# Side-chain swaps in a minibinder against a PadR domain

The target is the transcription regulator PadR N-terminal domain-containing protein from Bacilli.

Target sequence: MGKTNQFKKGVLELCVLYLLQNRDRYGYELTQKVDKYISLTEGALYPILRRLVKEGYCETYLKESSNGPARKYYKITSEGREYLTDLESEWTIFVKNVSLIKMEEDNEED

Starting minibinder: HMSPKEREAYELFEKAKKLVAEQMEADDEKGNDEGTDRVGFIADKSHDEAKEAVKNGDYEKAIKILKAFIAYLEKLAAQR

Predicted starting complex, target first:
Amino acid sequence: MGKTNQFKKGVLELCVLYLLQNRDRYGYELTQKVDKYISLTEGALYPILRRLVKEGYCETYLKESSNGPARKYYKITSEGREYLTDLESEWTIFVKNVSLIKMEEDNEED
Amino acid sequence: HMSPKEREAYELFEKAKKLVAEQMEADDEKGNDEGTDRVGFIADKSHDEAKEAVKNGDYEKAIKILKAFIAYLEKLAAQR
């Protein structure tokens, strides 16, 4: 659980920023969209969202809704877009390096 | 005319909205970020699911969802 959870947390920042790059979204919406592809426990994204806001990669605002409570929306900042670019590059390199390690084992005949 | 179940659902939506605002204000005064996030998540989920149920004409489901959410908020309020 520990190492697997940390791996998911690093990837979850990337996923959240992808979902925010073209539109603002509220937390439950983000959770639903990520959970469609990556299984999440309830509330798993909120520490991620709090960190992104604390670091200045996202900001929040309240938006009124008809017959419901106001919702907290998350908006990616310009710094958040730069961070998204960096994260995507790191992810690409990470995936490539894992593939190279796999190829090391495939090519050895021990 | 609204049916009795449709009217009940509307009344529960209004009650839930009021209780959420009260709880969020109380949590904000205490600086309880985790509590505020939790209430916000559950509010968003309950509202979305109840609205979908209403859209599908399933007022009994909407009422069930809203009553459970209101009970949760009333429990939090009693702890203040």

All structures and binding effects described here come from computation, and none has been measured.

## Step 1: Asp44Gln

For Asp44Gln, predicted binding is far lower than for the starting design, which remains the incumbent. Asp44, on the binder's second helix, lies against the target's Tyr26, Tyr28 and Arg71. Glutamine is longer and gives up the negative charge beside that arginine. Either difference might matter in this setting, but the variant cannot be placed reliably enough to tell.

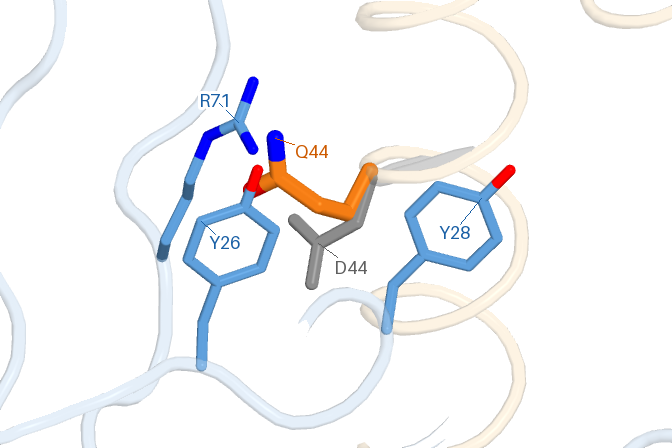
Asp44Gln laid onto the earlier pose, with the old side chain gray, the new one orange, and the target's Tyr26, Tyr28 and Arg71 blue. In every panel, a dashed line is a polar contact in that particular model; the discussion ignores those that don't recur across predictions.

## Step 2: Phe13Leu + Asp44Asn + Asp48Glu

Following Phe13Leu + Asp44Asn + Asp48Glu, predicted affinity decreases relative to the incumbent. The binder's Phe13 only grazes target Asn67, but Asp48 hydrogen-bonds to target Tyr26 and forms a salt bridge with Arg71. Lengthening that acid while neutralizing Asp44 may disturb the patch they share, although no dependable pose emerges to confirm it.

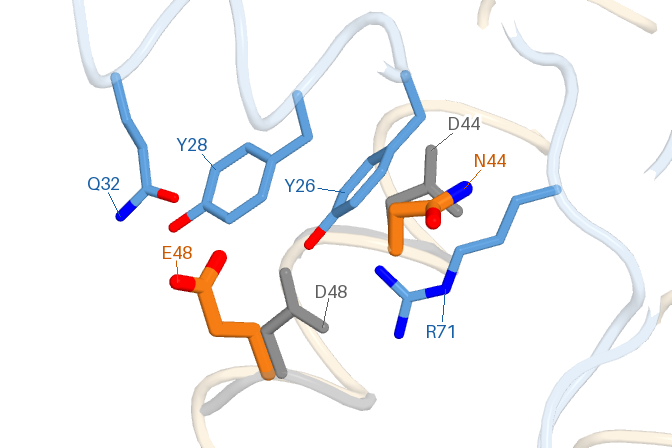
Asp44Asn and Asp48Glu laid onto the earlier pose, near target Tyr26, Tyr28, Gln32 and Arg71.

## Step 3: Glu25Arg

The computed outcome of Glu25Arg is no real change in binding. Position 25, on the binder's first helix, makes no lasting contact with the target as either residue, which probably explains why reversing its charge does so little here. A backbone hydrogen bond appears between binder Asp37 and target Tyr46, but the incumbent stays.

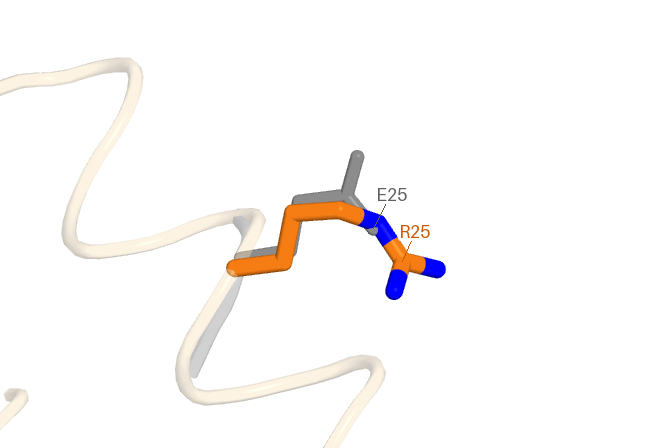
Glu25Arg, with no target residue near enough to be drawn.

## Step 4: Lys17Tyr + Phe41Asn + Asp44Trp + Lys51Ser

With Lys17Tyr + Phe41Asn + Asp44Trp + Lys51Ser, modelled affinity falls steeply, and the binder has no trustworthy placement. In the incumbent, Phe41 rests on the target's Tyr28, Thr31, Glu42 and Tyr46, a surface that a small, polar asparagine would cover poorly. Tryptophan may also crowd position 44. Binder Lys17 touches target Gly68 and Lys51 is peripheral, but the contributions cannot be separated.

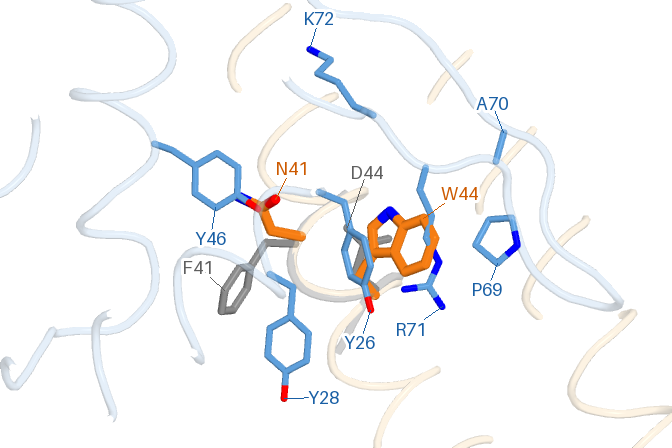
Asp44Trp and Phe41Asn laid onto the earlier pose, among target Tyr26, Tyr28, Tyr46, Pro69, Ala70, Arg71 and Lys72.

## Step 5: Glu14Met + Lys17Ala + Glu34Leu + His47Phe

Were the binder to take on Glu14Met + Lys17Ala + Glu34Leu + His47Phe, the expected result would be a loss of binding. Its Glu14 and Glu34 contribute little contact, whereas Lys17 and His47 both meet the target loop at Gly68. His47 also touches Pro69 and hydrogen-bonds to Arg71, a bond phenylalanine cannot make. A looser hold on this loop is plausible, though the variant's pose is uncertain.

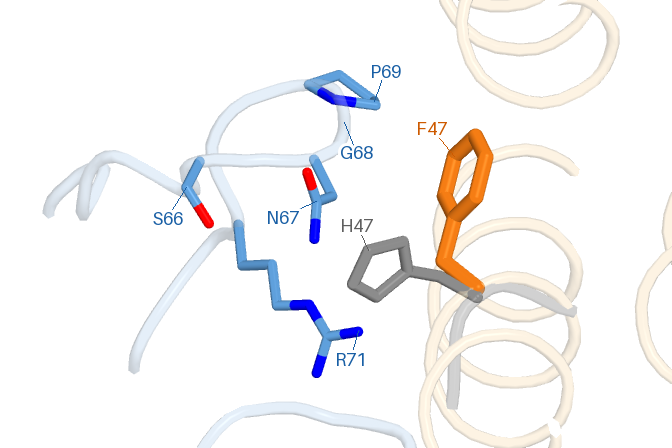
His47Phe beside target Ser66, Asn67, Gly68, Pro69 and Arg71.

## Step 6: Lys17Leu

For Lys17Leu, predicted binding is lower, and no convincing complex forms. This swap isolates the first-helix lysine that lies against target Gly68. An exposed loop offers backbone oxygens, which may suit a long, flexible amine better than a branched hydrocarbon. That reading also fits the tyrosine and alanine tried here, although both came with other swaps.

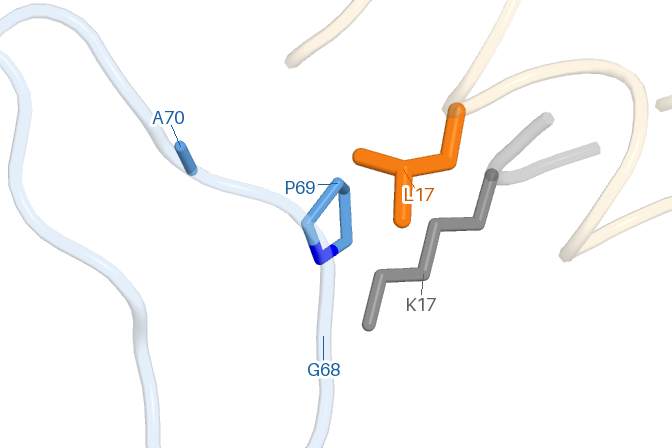
Lys17Leu next to target Gly68, Pro69 and Ala70.

## Step 7: Glu34Lys + Ala43Pro + Glu49Gln

After Glu34Lys + Ala43Pro + Glu49Gln, computed affinity decreases sharply, leaving the pose unresolved. The original residues only brush the target, at Arg50, Pro69 and Tyr28 respectively, so lost contacts explain little. My suspicion falls on proline, which lacks a backbone amide hydrogen and could kink the binder's main contact helix. A lysine near target Arg50 may add repulsion.

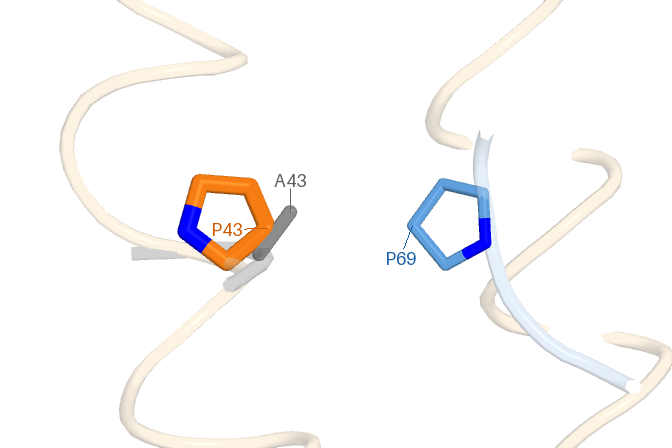
Ala43Pro laid onto the earlier pose, beside target Pro69.

## Step 8: Val20Thr + Glu25Arg + Phe41Tyr

The predicted outcome of Val20Thr + Glu25Arg + Phe41Tyr is a gain in binding, and this variant becomes the incumbent. Tyr41 keeps the phenylalanine's contacts with target Tyr28, Thr31, Glu42 and Tyr46, while Thr20 sits more lightly on Pro69 than valine did. Arg25 now forms a salt bridge with target Glu64.

More of the binder's first helix engages: Lys17 hydrogen-bonds to the backbone of target Ser66, Met24 meets Arg71, and Asp28 meets Leu62. Binder Asp48, meanwhile, loses its bonds to Tyr26 and Arg71. Since Glu25Arg alone changed little, the gain seems to need at least one of its companions.

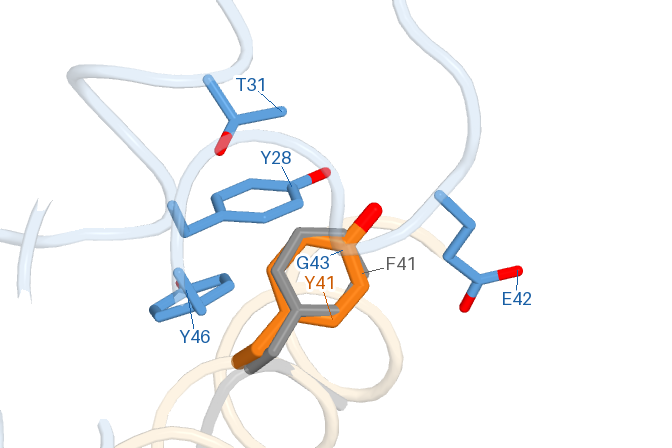
Phe41Tyr against target Tyr28, Thr31, Glu42, Gly43 and Tyr46.

## Step 9: Asp48Ala

With Asp48Ala, modelled affinity holds steady, and the incumbent is unchanged. By now the binder's Asp48 lies against target Tyr28 and hydrogen-bonds to it. Alanine keeps the packing and drops the bond, which suggests that the bond is worth little, perhaps because water can satisfy the same groups.

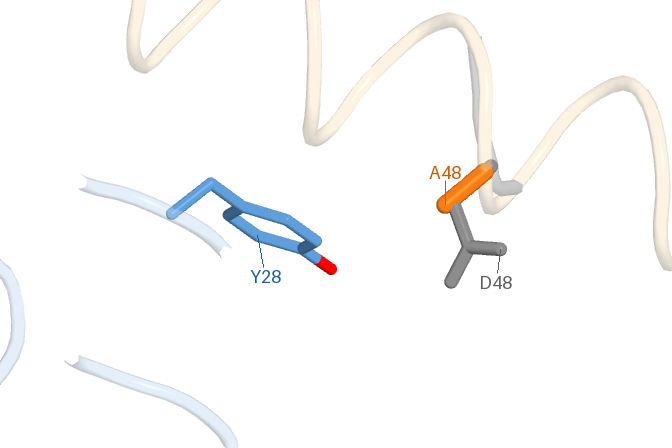
Asp48Ala beside target Tyr28.

## Step 10: Thr36Val + Ile42Leu + Asp44Gln + Asp48Asn

Adopting Thr36Val + Ile42Leu + Asp44Gln + Asp48Asn would be expected to weaken binding. Val36 still touches target Lys72 but lacks the hydroxyl that bonded to it, and binder position 42 stays out of contact. The whole binder shifts, so that Gln44 leaves target Tyr26 and Tyr28 and merely skims the loop, while Asn48 disengages.

The first-helix contacts with target Ser66, Glu64 and Leu62 disappear. New salt bridges to Lys72 and Arg50 apparently fail to compensate, and binder Glu34 ends up close to the like-charged target Glu42. No single swap can be blamed.

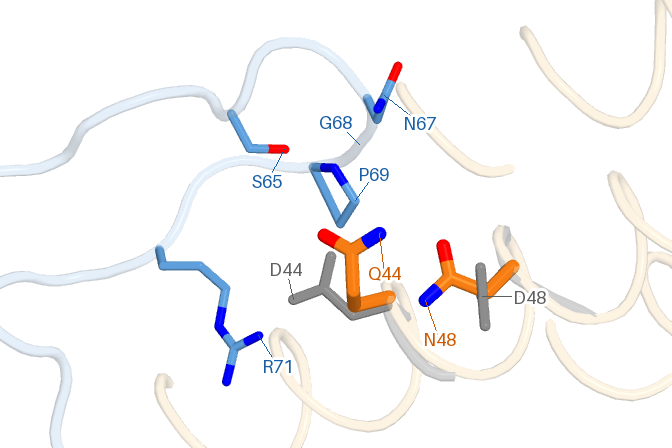
Asp44Gln and Asp48Asn, with the old binder laid onto the new pose, near target Ser65, Asn67, Gly68, Pro69 and Arg71.

## Step 11: Glu34His

For Glu34His, predicted binding is steady, so the incumbent stands. Both side chains, on the binder's second helix, lean on target Arg50 without forming a salt bridge. The negative charge at this position therefore appears dispensable.

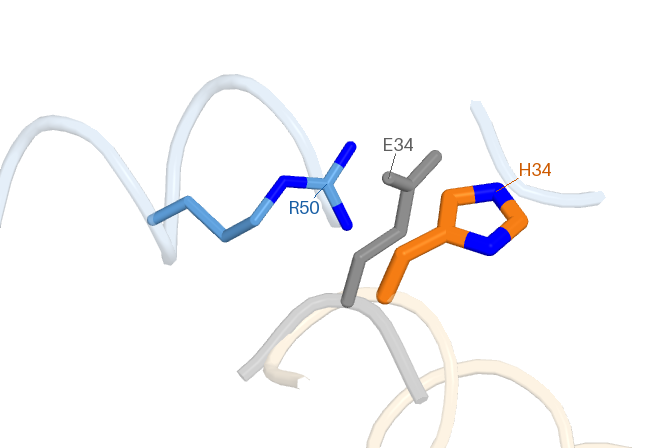
Glu34His against target Arg50.

## Step 12: Asp44Lys

Following Asp44Lys, computed affinity decreases greatly, and no credible pose remains. The incumbent's Asp44 sits against target Tyr26 and Tyr28 and now forms a salt bridge with Arg71. Lysine would bring a positive charge up to that arginine and could not accept its hydrogen bonds, a likely reason for the loss.

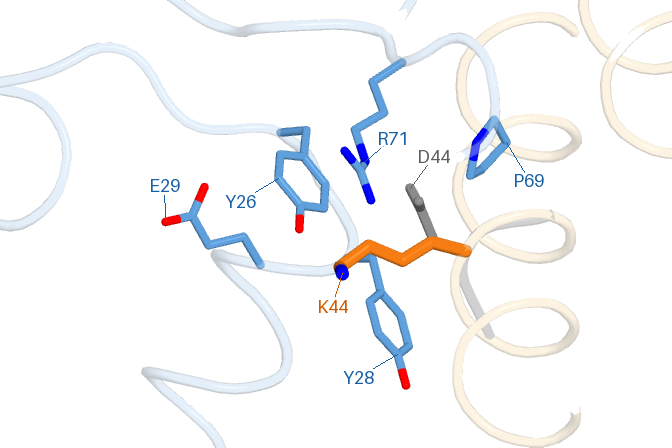
Asp44Lys laid onto the earlier pose, among target Tyr26, Tyr28, Glu29, Pro69 and Arg71.

## Step 13: Ala21Gly + Glu34Arg + Thr36Val + Asp44Tyr

The modelled outcome of Ala21Gly + Glu34Arg + Thr36Val + Asp44Tyr is a large loss of binding, with no settled placement. Glycine could loosen the binder's first helix near target Glu64, Arg34 would face target Arg50, and Val36 cannot hydrogen-bond to Lys72. Tyrosine, like tryptophan earlier, may be too bulky for position 44. Any of these could contribute.

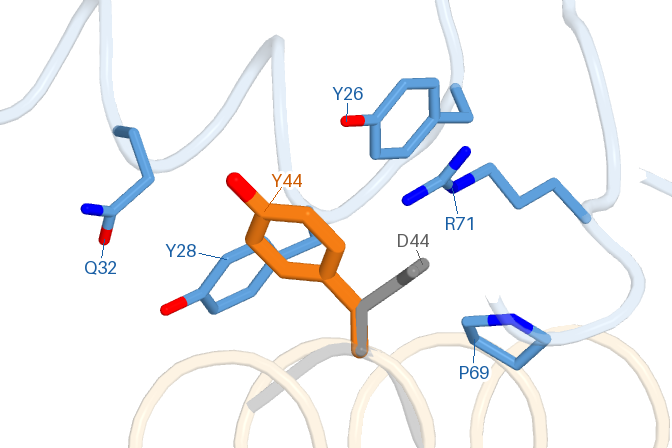
Asp44Tyr laid onto the earlier pose, among target Tyr26, Tyr28, Gln32, Pro69 and Arg71.

## Step 14: Asp44Gln

Through Asp44Gln alone, predicted affinity rises greatly, giving a new incumbent. Glutamine stays against target Tyr26 and Tyr28, reaches Pro69, and replaces the salt bridge to Arg71 with a hydrogen bond. Binder Ala21 settles onto target Glu64, while His47 lets go of Gly68 and Asp48 largely releases Tyr28. A neutral amide may be easier to bury among these rings than a carboxylate, while still satisfying the arginine.

The same swap was strongly unfavorable in step 1. The two backgrounds differ only by Val20Thr + Glu25Arg + Phe41Tyr, so the benefit depends on something in that set, perhaps how it seats the binder. The contrast with step 10 likewise implicates the swaps that accompanied glutamine there.

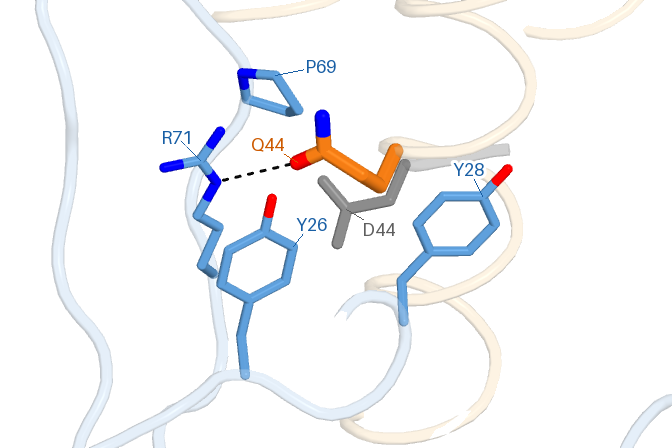
Asp44Gln among target Tyr26, Tyr28, Pro69 and Arg71.

## Step 15: Tyr10Glu + Gly35Ile + Asp48Asn

Were the binder to take on Tyr10Glu + Gly35Ile + Asp48Asn, no real change in binding would be expected, and the incumbent stays. Its positions 10 and 35 make no persistent contact, and either residue at 48 just grazes target Tyr28. Target Lys72 loses its contacts with binder Met24, Thr36 and the Asp33 backbone but gains a salt bridge to Asp33. Binder His47 also bonds to the backbone of target Asn67. These exchanges seem to cancel.

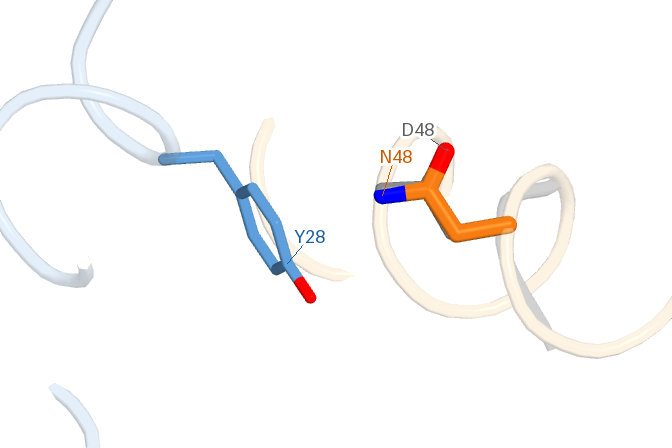
Asp48Asn beside target Tyr28.

## Step 16: Asp28Ala + Glu29Lys + Asp48Asn + Lys51Val

For Asp28Ala + Glu29Lys + Asp48Asn + Lys51Val, predicted binding is higher, and the variant takes over as incumbent. Binder Ala28 touches target Leu62 as the aspartate did, Asn48 still only brushes target Tyr28, and binder positions 29 and 51 stay clear of the target. The contacts do not explain the gain. A methyl group may suit the leucine better than a carboxylate does, or the more positive overall charge may help, but neither idea is tested separately.

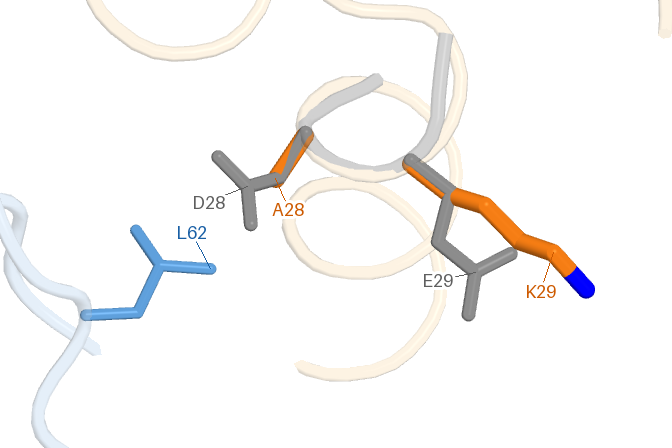
Asp28Ala and Glu29Lys near target Leu62.

## The final design and what the target wants

The best design overall is that of step 16, carrying Val20Thr + Glu25Arg + Asp28Ala + Glu29Lys + Phe41Tyr + Asp44Gln + Asp48Asn + Lys51Val. It is predicted to bind far better than the start, and its interface is modelled with confidence.

Final sequence: HMSPKEREAYELFEKAKKLTAEQMRADAKKGNDEGTDRVGYIAQKSHNEAVEAVKNGDYEKAIKILKAFIAYLEKLAAQR

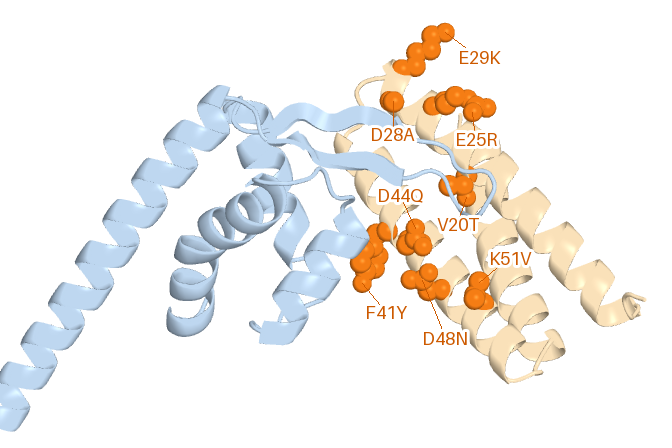
The final complex, with the target pale blue, the binder pale orange, and side chains that differ from the start as orange spheres.

On the binder's second helix, the predictions favor an aromatic ring at 41, covering target Tyr28, Thr31, Glu42 and Tyr46. They favor glutamine at 44, between the target's Tyr26, Tyr28, Pro69 and Arg71, provided the swaps of step 8 are present. Around these, binder Asp37 pairs with target Arg50 and Lys72 and hydrogen-bonds to Tyr74, Thr36 bonds to Lys72, and Lys45 pairs with Glu42. Binder Ala43 and His47 rest on target Pro69. These supporting roles are read from the model, as none was tested by a single swap.

On the first helix, the favored arrangement has Lys17 reaching the backbone of target Ser66, and Arg25 pairing with Glu64 beside a small Ala21. Binder Met24 lies across target Leu62, Ala70, Arg71 and Lys72, with Ala28 also on Leu62.

The predictions argue against lysine at binder position 44 and leucine at 17. Less directly, they discourage large aromatics at 44, a small polar residue at 41, and proline or glycine within the contact helices. Position 34 tolerates histidine, and 48 needs no acid once the first helix is engaged.